User: A loop tyrosine of the potassium binding protein Kbp, from Pseudomonadota, lies against three side chains of this antibody Fv. What does the site around it favor?

Target: MGLFNFVKEAGEKLWDAVHGSDDQSKKLQEHINKLGLPGAENVNVKVEDGKAVVTGEGLSQELKEKILIAAGNVAGITAVDDQIKTTQSEPEARFYQVKKGDTLSAISKEMYGDANQYNKIFEANKPMLTSVDKIYPGQTLRIPQ

Starting Fv: VH: QVQLQESGPGLVKPSETLSLTCTVSGFSVSDYSWHWVRQAPGKGLEWLGVIYFIGIPYYNTPFTSRLTISVDTSKNQFSLKLSSVTAADTAVYYCARLEDMTFDHWGQGTLVTVSS VL: EIVLTQSPDFQSVTPKEKVTITCRASQSINNILHWYQQKPDQSPKLLIKHASTLASGIPSRFSGSGSGTDFTLTINSLEAEDAATYYCQQSLGYPETFGQGTKLEIK

Structure prediction before any mutation:
Amino acid sequence: MGLFNFVKEAGEKLWDAVHGSDDQSKKLQEHINKLGLPGAENVNVKVEDGKAVVTGEGLSQELKEKILIAAGNVAGITAVDDQIKTTQSEPEARFYQVKKGDTLSAISKEMYGDANQYNKIFEANKPMLTSVDKIYPGQTLRIPQ
Amino acid sequence: QVQLQESGPGLVKPSETLSLTCTVSGFSVSDYSWHWVRQAPGKGLEWLGVIYFIGIPYYNTPFTSRLTISVDTSKNQFSLKLSSVTAADTAVYYCARLEDMTFDHWGQGTLVTVSS
Amino acid sequence: EIVLTQSPDFQSVTPKEKVTITCRASQSINNILHWYQQKPDQSPKLLIKHASTLASGIPSRFSGSGSGTDFTLTINSLEAEDAATYYCQQSLGYPETFGQGTKLEIK
Repeated sequence: MGLFNFVKEAGEKLWDAVHGSDDQSKKLQEHINKLGLPGAENVNVKVEDGKAVVTGEGLSQELKEKILIAAGNVAGITAVDDQIKTTQSEPEARFYQVKKGDTLSAISKEMYGDANQYNKIFEANKPMLTSVDKIYPGQTLRIPQ
Repeated sequence: QVQLQESGPGLVKPSETLSLTCTVSGFSVSDYSWHWVRQAPGKGLEWLGVIYFIGIPYYNTPFTSRLTISVDTSKNQFSLKLSSVTAADTAVYYCARLEDMTFDHWGQGTLVTVSS
Repeated sequence: EIVLTQSPDFQSVTPKEKVTITCRASQSINNILHWYQQKPDQSPKLLIKHASTLASGIPSRFSGSGSGTDFTLTINSLEAEDAATYYCQQSLGYPETFGQGTKLEIK
């Protein structure tokens, strides 16, 4: 469990300034459900003042991490409070915040010393990433071991 | 089937702003990052910049003060404005799509001449 | 920041001969280097991606090799239609950069 910081200005736009916390929570829940991840149907999200609180249990570490970045890579979200209980202890991925000028190959070179491993990063961020070329500054990515 | 087509004035006066539009067919402009590349007559290819699919630009260092790249999602277009042009800005301007780290689709190119 | 230097700038060659063009990067780019062909009054056309992988529809007489800083484009048994200017390009990160080009003429 823990609090993860995200870039407020970066991410998918799910709502505008006129939406209240209940409406934001509903739209974020729909966004998470739309991912189609097995086991994510029992995850609940609530949004208050730019903080997403994510609850659930019985999830793998990988599924949890994907849900956390999917919730956090939404415009207006500055933090995600991880209250998901996982089923077993599993290795945690590193998280990387995309900088201006980055490509997945540049990130791969920085994180692994080998630019050729960029597809490994791509696969670790499916289904949120649909192409190796569709990253953006301020996005948070999973970097698997 | 992806098609890219540059359009805009072929002649621009010195000190004015060069303005070009790239019309995208076959894909949504929101689905990719889009690039501008130019080629002065008889010279090589020069990368100008990119606009990320979410609308954030990144410019090559020599152009950061003069270049604006933007997207119009309602028209499925992205555009280039280069201010304070000189004869050195005379070139064929290409729009291009990056896919799997390569420029796999290019527009036809449009020559822009900077002259009085 | 990554400078690509091609050699030679120009080459006049006989049909059916082997042609080799080199590209040197100012720092290691692993295999994130691509080759393009440009004929007069045409847009560049992708030939080789990731140092050695042939792009779709490109004849097998074209091949690429290298990694790190030194890369080679090879044309085996040159055809008259291969008269063009060839560019290498790196995409490790922005800014994207191109080599200065190599012009091939056929005798």

Advisor: That residue, Tyr136, belongs to a site made mostly of loops, with Ser105, Lys109 and Tyr118 among its helical residues. All structures and outcomes here are computed, not measured, and real binding may differ. Numbering is sequential along each chain; binder residues carry VH or VL, and the rest are Kbp's.

User: What do VH Y52F and VL G93N do together?

Advisor: This candidate is predicted to bind far worse. VH Tyr52 hydrogen-bonds to the Gly101 backbone and rests against Ile135, Tyr136 and Pro137, while VL Gly93 grazes the target. A missing hydroxyl or crowding by asparagine could be responsible, but no reliable pose emerges to distinguish them.

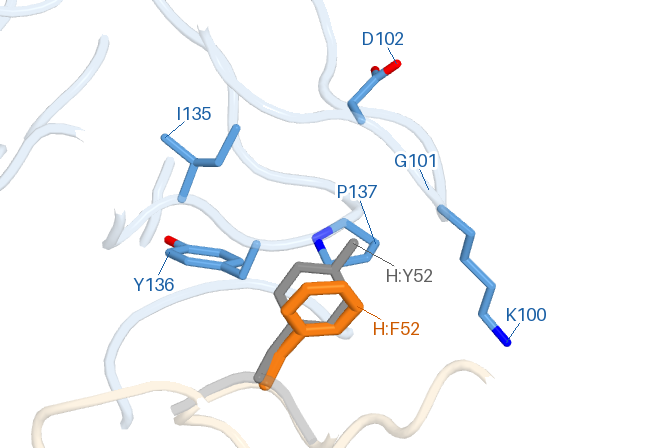
VH Y52F overlaid on the earlier pose near Gly101 and Tyr136, with the old side chain gray, the new orange and target residues blue. In every panel, a dashed line is a polar contact in that particular model; a bond that most other predictions lack is treated as absent in the text.

User: And VL N30G?

Advisor: It outperforms the start in silico and becomes the incumbent. Glycine gives up packing and a backbone hydrogen bond at Ala115, and only brushes Asn116. However, VL Gln27 now bonds to Lys109, and VL Leu92 shifts its packing from Lys109 to Ala106. A more flexible CDR-L1 may let its neighbors settle.

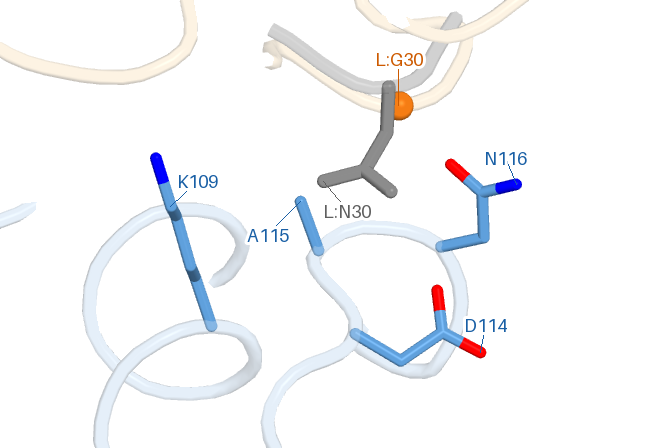
VL N30G beside Lys109, Ala115 and Asn116.

User: What about VH Y52I with VH L98H?

Advisor: Predicted binding is about level, so the incumbent stays. Isoleucine keeps only the Tyr136 contact, while histidine hydrogen-bonds to Asp133, which leucine hardly reached. VH gains two more bonds elsewhere and VL loses several, perhaps canceling out.

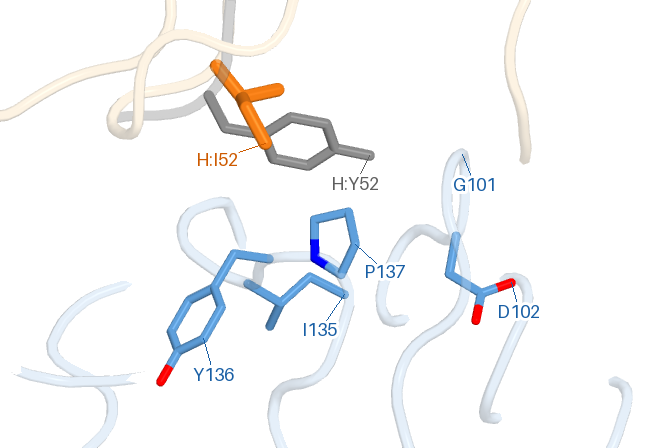
VH Y52I beside Gly101 and Tyr136.

User: VH Y52D with VH M101F?

Advisor: A large predicted loss, with no dependable pose. Aspartate puts charge where a ring packed, and rigid phenylalanine replaces a methionine fitted against Leu104, Ser105 and Tyr118. Either could be at fault.

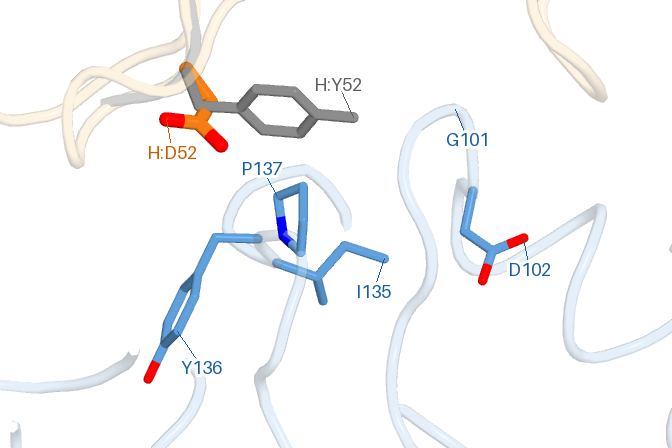
VH Y52D overlaid on the earlier pose near Ile135, Tyr136 and Pro137.

User: How does VL L92D fare?

Advisor: It underperforms in silico. Aspartate forms a salt bridge with Lys109 and a side-chain bond to Ser105, but loses leucine's packing and backbone bonds at Ser105 and Ala106. VL Gln27 also releases Lys109. The charge pair apparently cannot repay those losses.

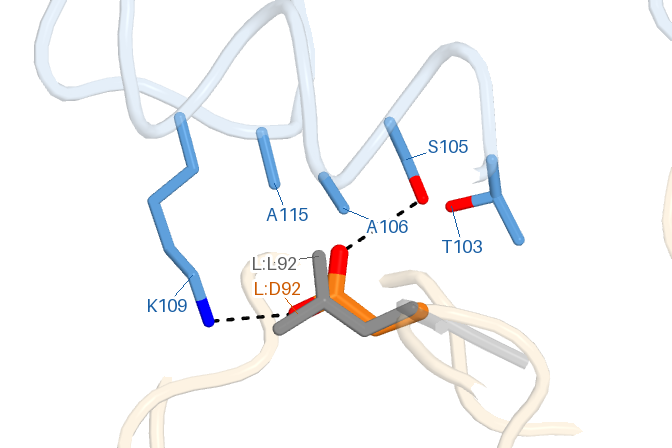
VL L92D beside Ser105, Ala106 and Lys109.

User: VH L98N?

Advisor: It is predicted to impair binding severely. The leucine only skims Asp133 and the candidate has no trustworthy pose, so contacts do not explain this. Leucine might help shape CDR-H3.

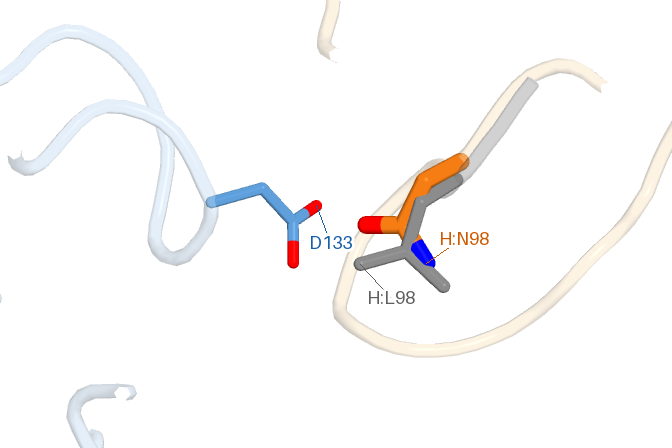
VH L98N overlaid on the earlier pose near Asp133.

User: What does VH M101Y do?

Advisor: Binding is predicted to be far worse, and the pose is uncertain. Methionine lies against Leu104, Ser105 and Tyr118 while its backbone bonds to Asp133. An aromatic ring may not fit there, consistent with the earlier phenylalanine candidate.

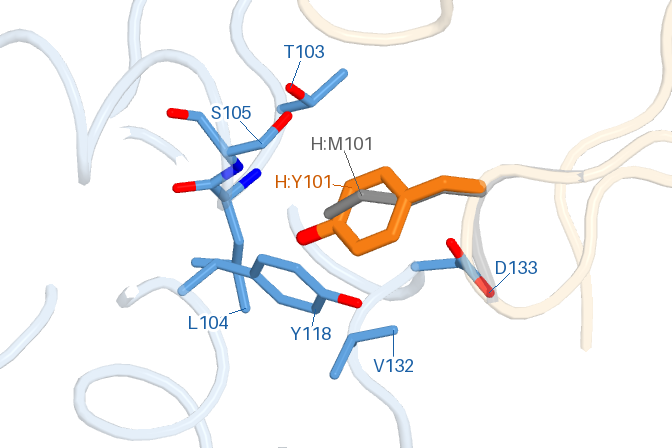
VH M101Y overlaid on the earlier pose near Ser105, Tyr118 and Asp133.

User: And VH I54F?

Advisor: The candidate underperforms badly in silico. Isoleucine sits against Tyr136, and its branched shape may suit that contact, though no convincing pose shows what phenylalanine does instead.

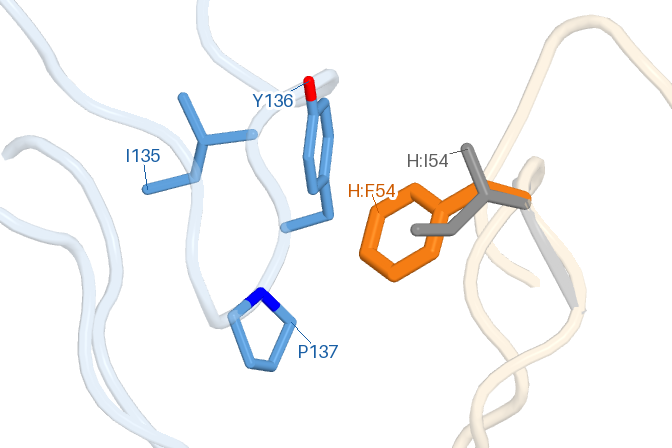
VH I54F overlaid on the earlier pose near Tyr136.

User: VH Y52N with VL N31S?

Advisor: A predicted gain, and both substitutions carry forward. VH Asn52 loses the Gly101 bond and most of tyrosine's packing. VL Ser31 keeps a backbone bond to Asn116 and trades packing there for a side-chain hydrogen bond. VH Leu98 now meets Asp133 and VH Met101 shifts from Leu104 to Val132, though CDR-L3 loses backbone bonds. Neither substitution can be credited alone.

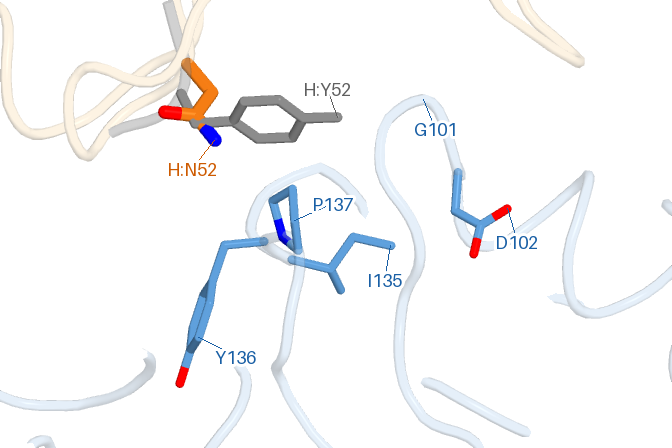
VH Y52N beside Gly101, Tyr136 and Pro137.

User: How about VL S91A with VL Y94N?

Advisor: The pair is predicted to bind worse. VL Ala91 gains a backbone bond to Ser105, and VL Asn94 adds bonds to Gly101, where tyrosine simply packed. These contacts leave the loss unexplained; extra hydrogen bonds do not guarantee a gain.

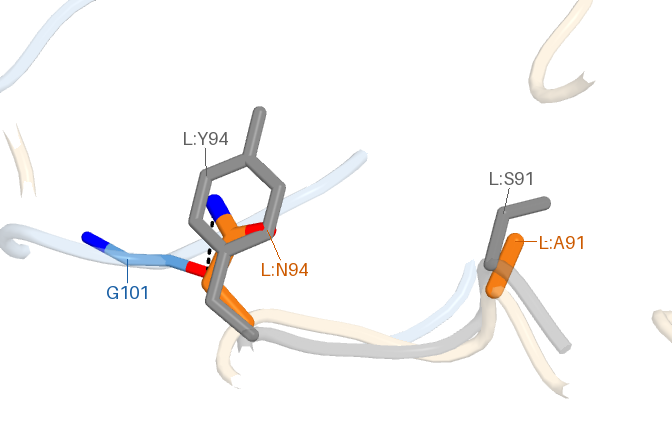
VL Y94N and VL S91A, with Gly101.

User: VH S33N with VL E96F?

Advisor: Together they are predicted to improve binding, making a new incumbent. VH Asn33 hydrogen-bonds to the backbone of Asp133, which serine scarcely touched. VL Phe96 brushes Thr103, where glutamate had no steady contact, and VL Tyr94 regains its backbone bond to Gly101. Longer reach, less negative charge, or both may help.

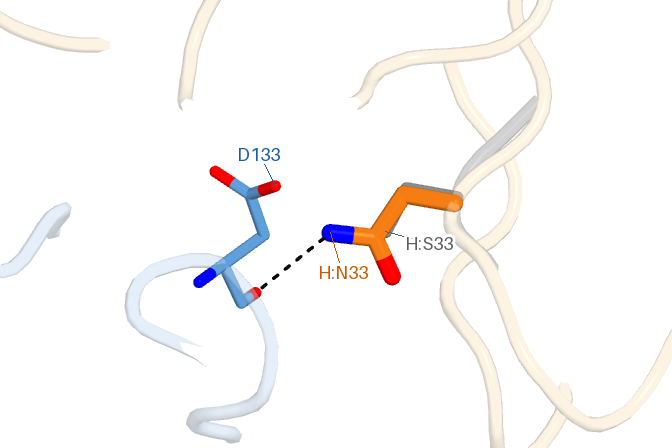
VH S33N beside Asp133.

User: What about VH M101L?

Advisor: The prediction hardly changes, and methionine stays. Leucine keeps Tyr118 and the Asp133 backbone bond, exchanging Ser105 and Val132 for Thr103. An aliphatic side chain seems acceptable where rings are not.

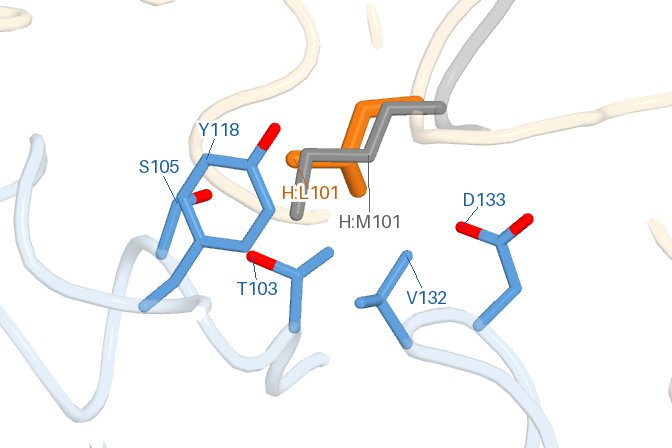
VH M101L beside Thr103, Tyr118 and Asp133.

User: VH F53E with VH Y58T?

Advisor: That is a large predicted loss. VH Phe53 spans Lys134, Ile135 and Tyr136, whereas glutamate retains only Lys134. Threonine loses VH Tyr58's hold on Lys100 and Gly101. Stripping aromatic cover from both loops is the likely cost, though the shares are unknown.

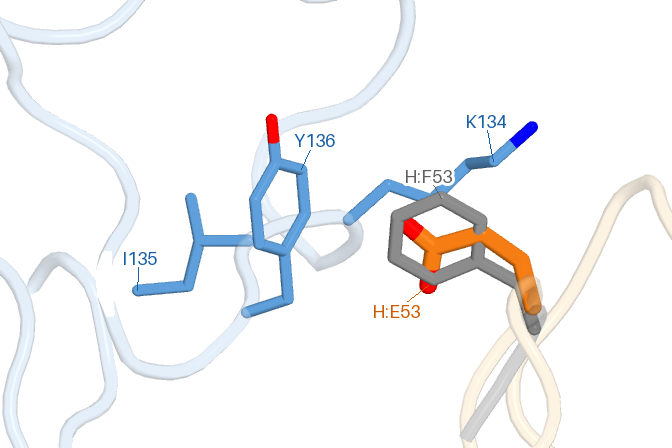
VH F53E beside Lys134, Ile135 and Tyr136.

User: And VH I54W with VL L92T?

Advisor: They underperform in silico. Tryptophan keeps Tyr136 and also reaches Gly11 and Glu12. Threonine preserves the backbone bonds but loses leucine's packing against Ser105 and Ala106. That echoes VL L92D, although tryptophan may contribute too.

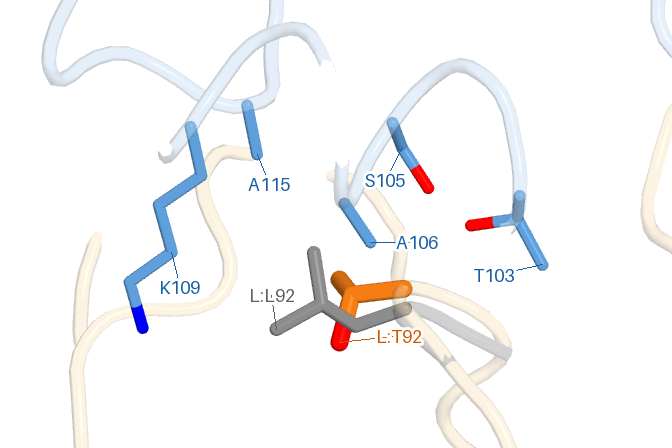
VL L92T beside Thr103, Ser105 and Ala106.

User: VH E99D with VL G93S?

Advisor: It is roughly a tie in silico, and neither is kept. VH Asp99 brings like charge close to Asp133, which glutamate only grazed. VL Ser93 remains marginal, like glycine, and VL Leu92 loses its backbone bond to Ser105.

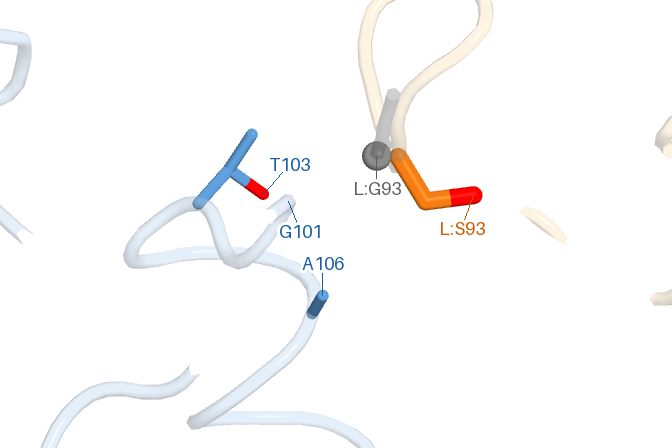
VL G93S beside Gly101, Thr103 and Ala106.

User: What do VH D31N and VH N52F do?

Advisor: They are predicted to impair binding. VH residue 31 only skims Lys134 either way, and phenylalanine just brushes Ile135 without recovering the original tyrosine's packing. Such faint contacts offer no clear cause.

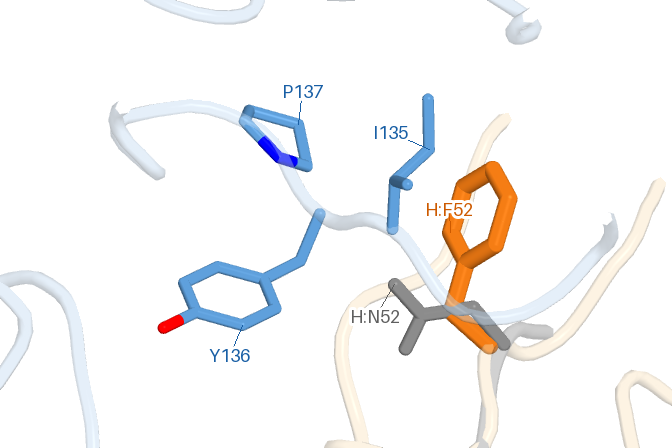
VH N52F beside Ile135, Tyr136 and Pro137.

User: And VL G93S alone?

Advisor: Predicted binding is essentially unchanged, so the incumbent stands. Serine adds a glancing touch on Ala106 to those on Gly101 and Thr103, and VL Phe96 settles against Thr103. There seems to be room for a small side chain.

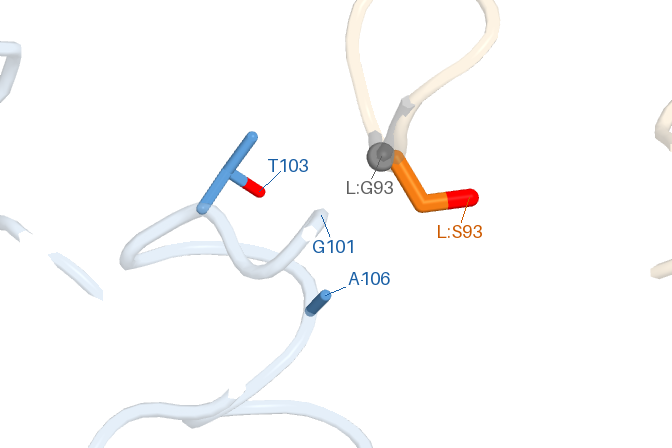
VL G93S near Gly101, Thr103 and Ala106.

User: Which candidate is best overall?

Advisor: The one carrying VH S33N and Y52N with VL N30G, N31S and E96F. It is predicted to bind far better than the start, with a confidently modelled interface.

Sequence: VH: QVQLQESGPGLVKPSETLSLTCTVSGFSVSDYNWHWVRQAPGKGLEWLGVINFIGIPYYNTPFTSRLTISVDTSKNQFSLKLSSVTAADTAVYYCARLEDMTFDHWGQGTLVTVSS VL: EIVLTQSPDFQSVTPKEKVTITCRASQSIGSILHWYQQKPDQSPKLLIKHASTLASGIPSRFSGSGSGTDFTLTINSLEAEDAATYYCQQSLGYPFTFGQGTKLEIK

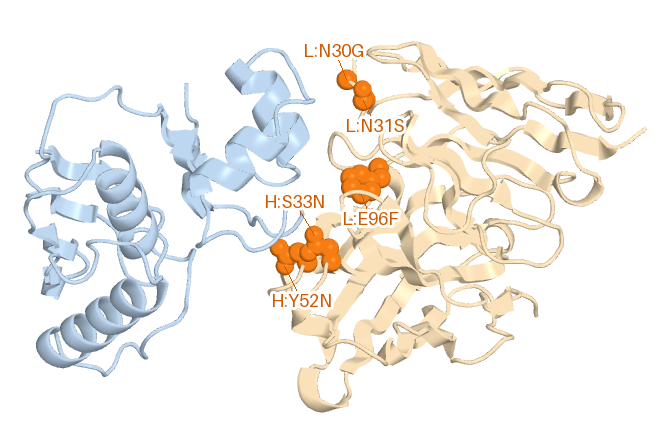
The final complex, with Kbp pale blue, the binder pale orange and side chains that differ from the start as orange spheres.

User: So what does Kbp want from a binder?

Advisor: The predictions favor nonpolar side chains of the right shape: aromatic VH Phe53 and branched VH Ile54 at Tyr136, VH Tyr58 over Lys100 and Gly101, methionine or leucine at VH 101 and VL Ile32 against Tyr118, and VL Leu92 on Ser105 and Ala106. Around these, they favor backbone bonds from CDR-H3 to Asp133 and from CDR-L3 to the stretch from Gly101 to Ala106, plus glycine at VL 30. Small polar VH Asn33 and VL Ser31 bond to Asp133 and Asn116, though each arrives with a partner substitution.

They disfavor rings at VH 54 and 101, asparagine at VH 98 and short polar residues at VL 92. From paired substitutions only, they also caution against phenylalanine or aspartate at VH 52 and against replacing VH Phe53, VH Tyr58 or VL Tyr94.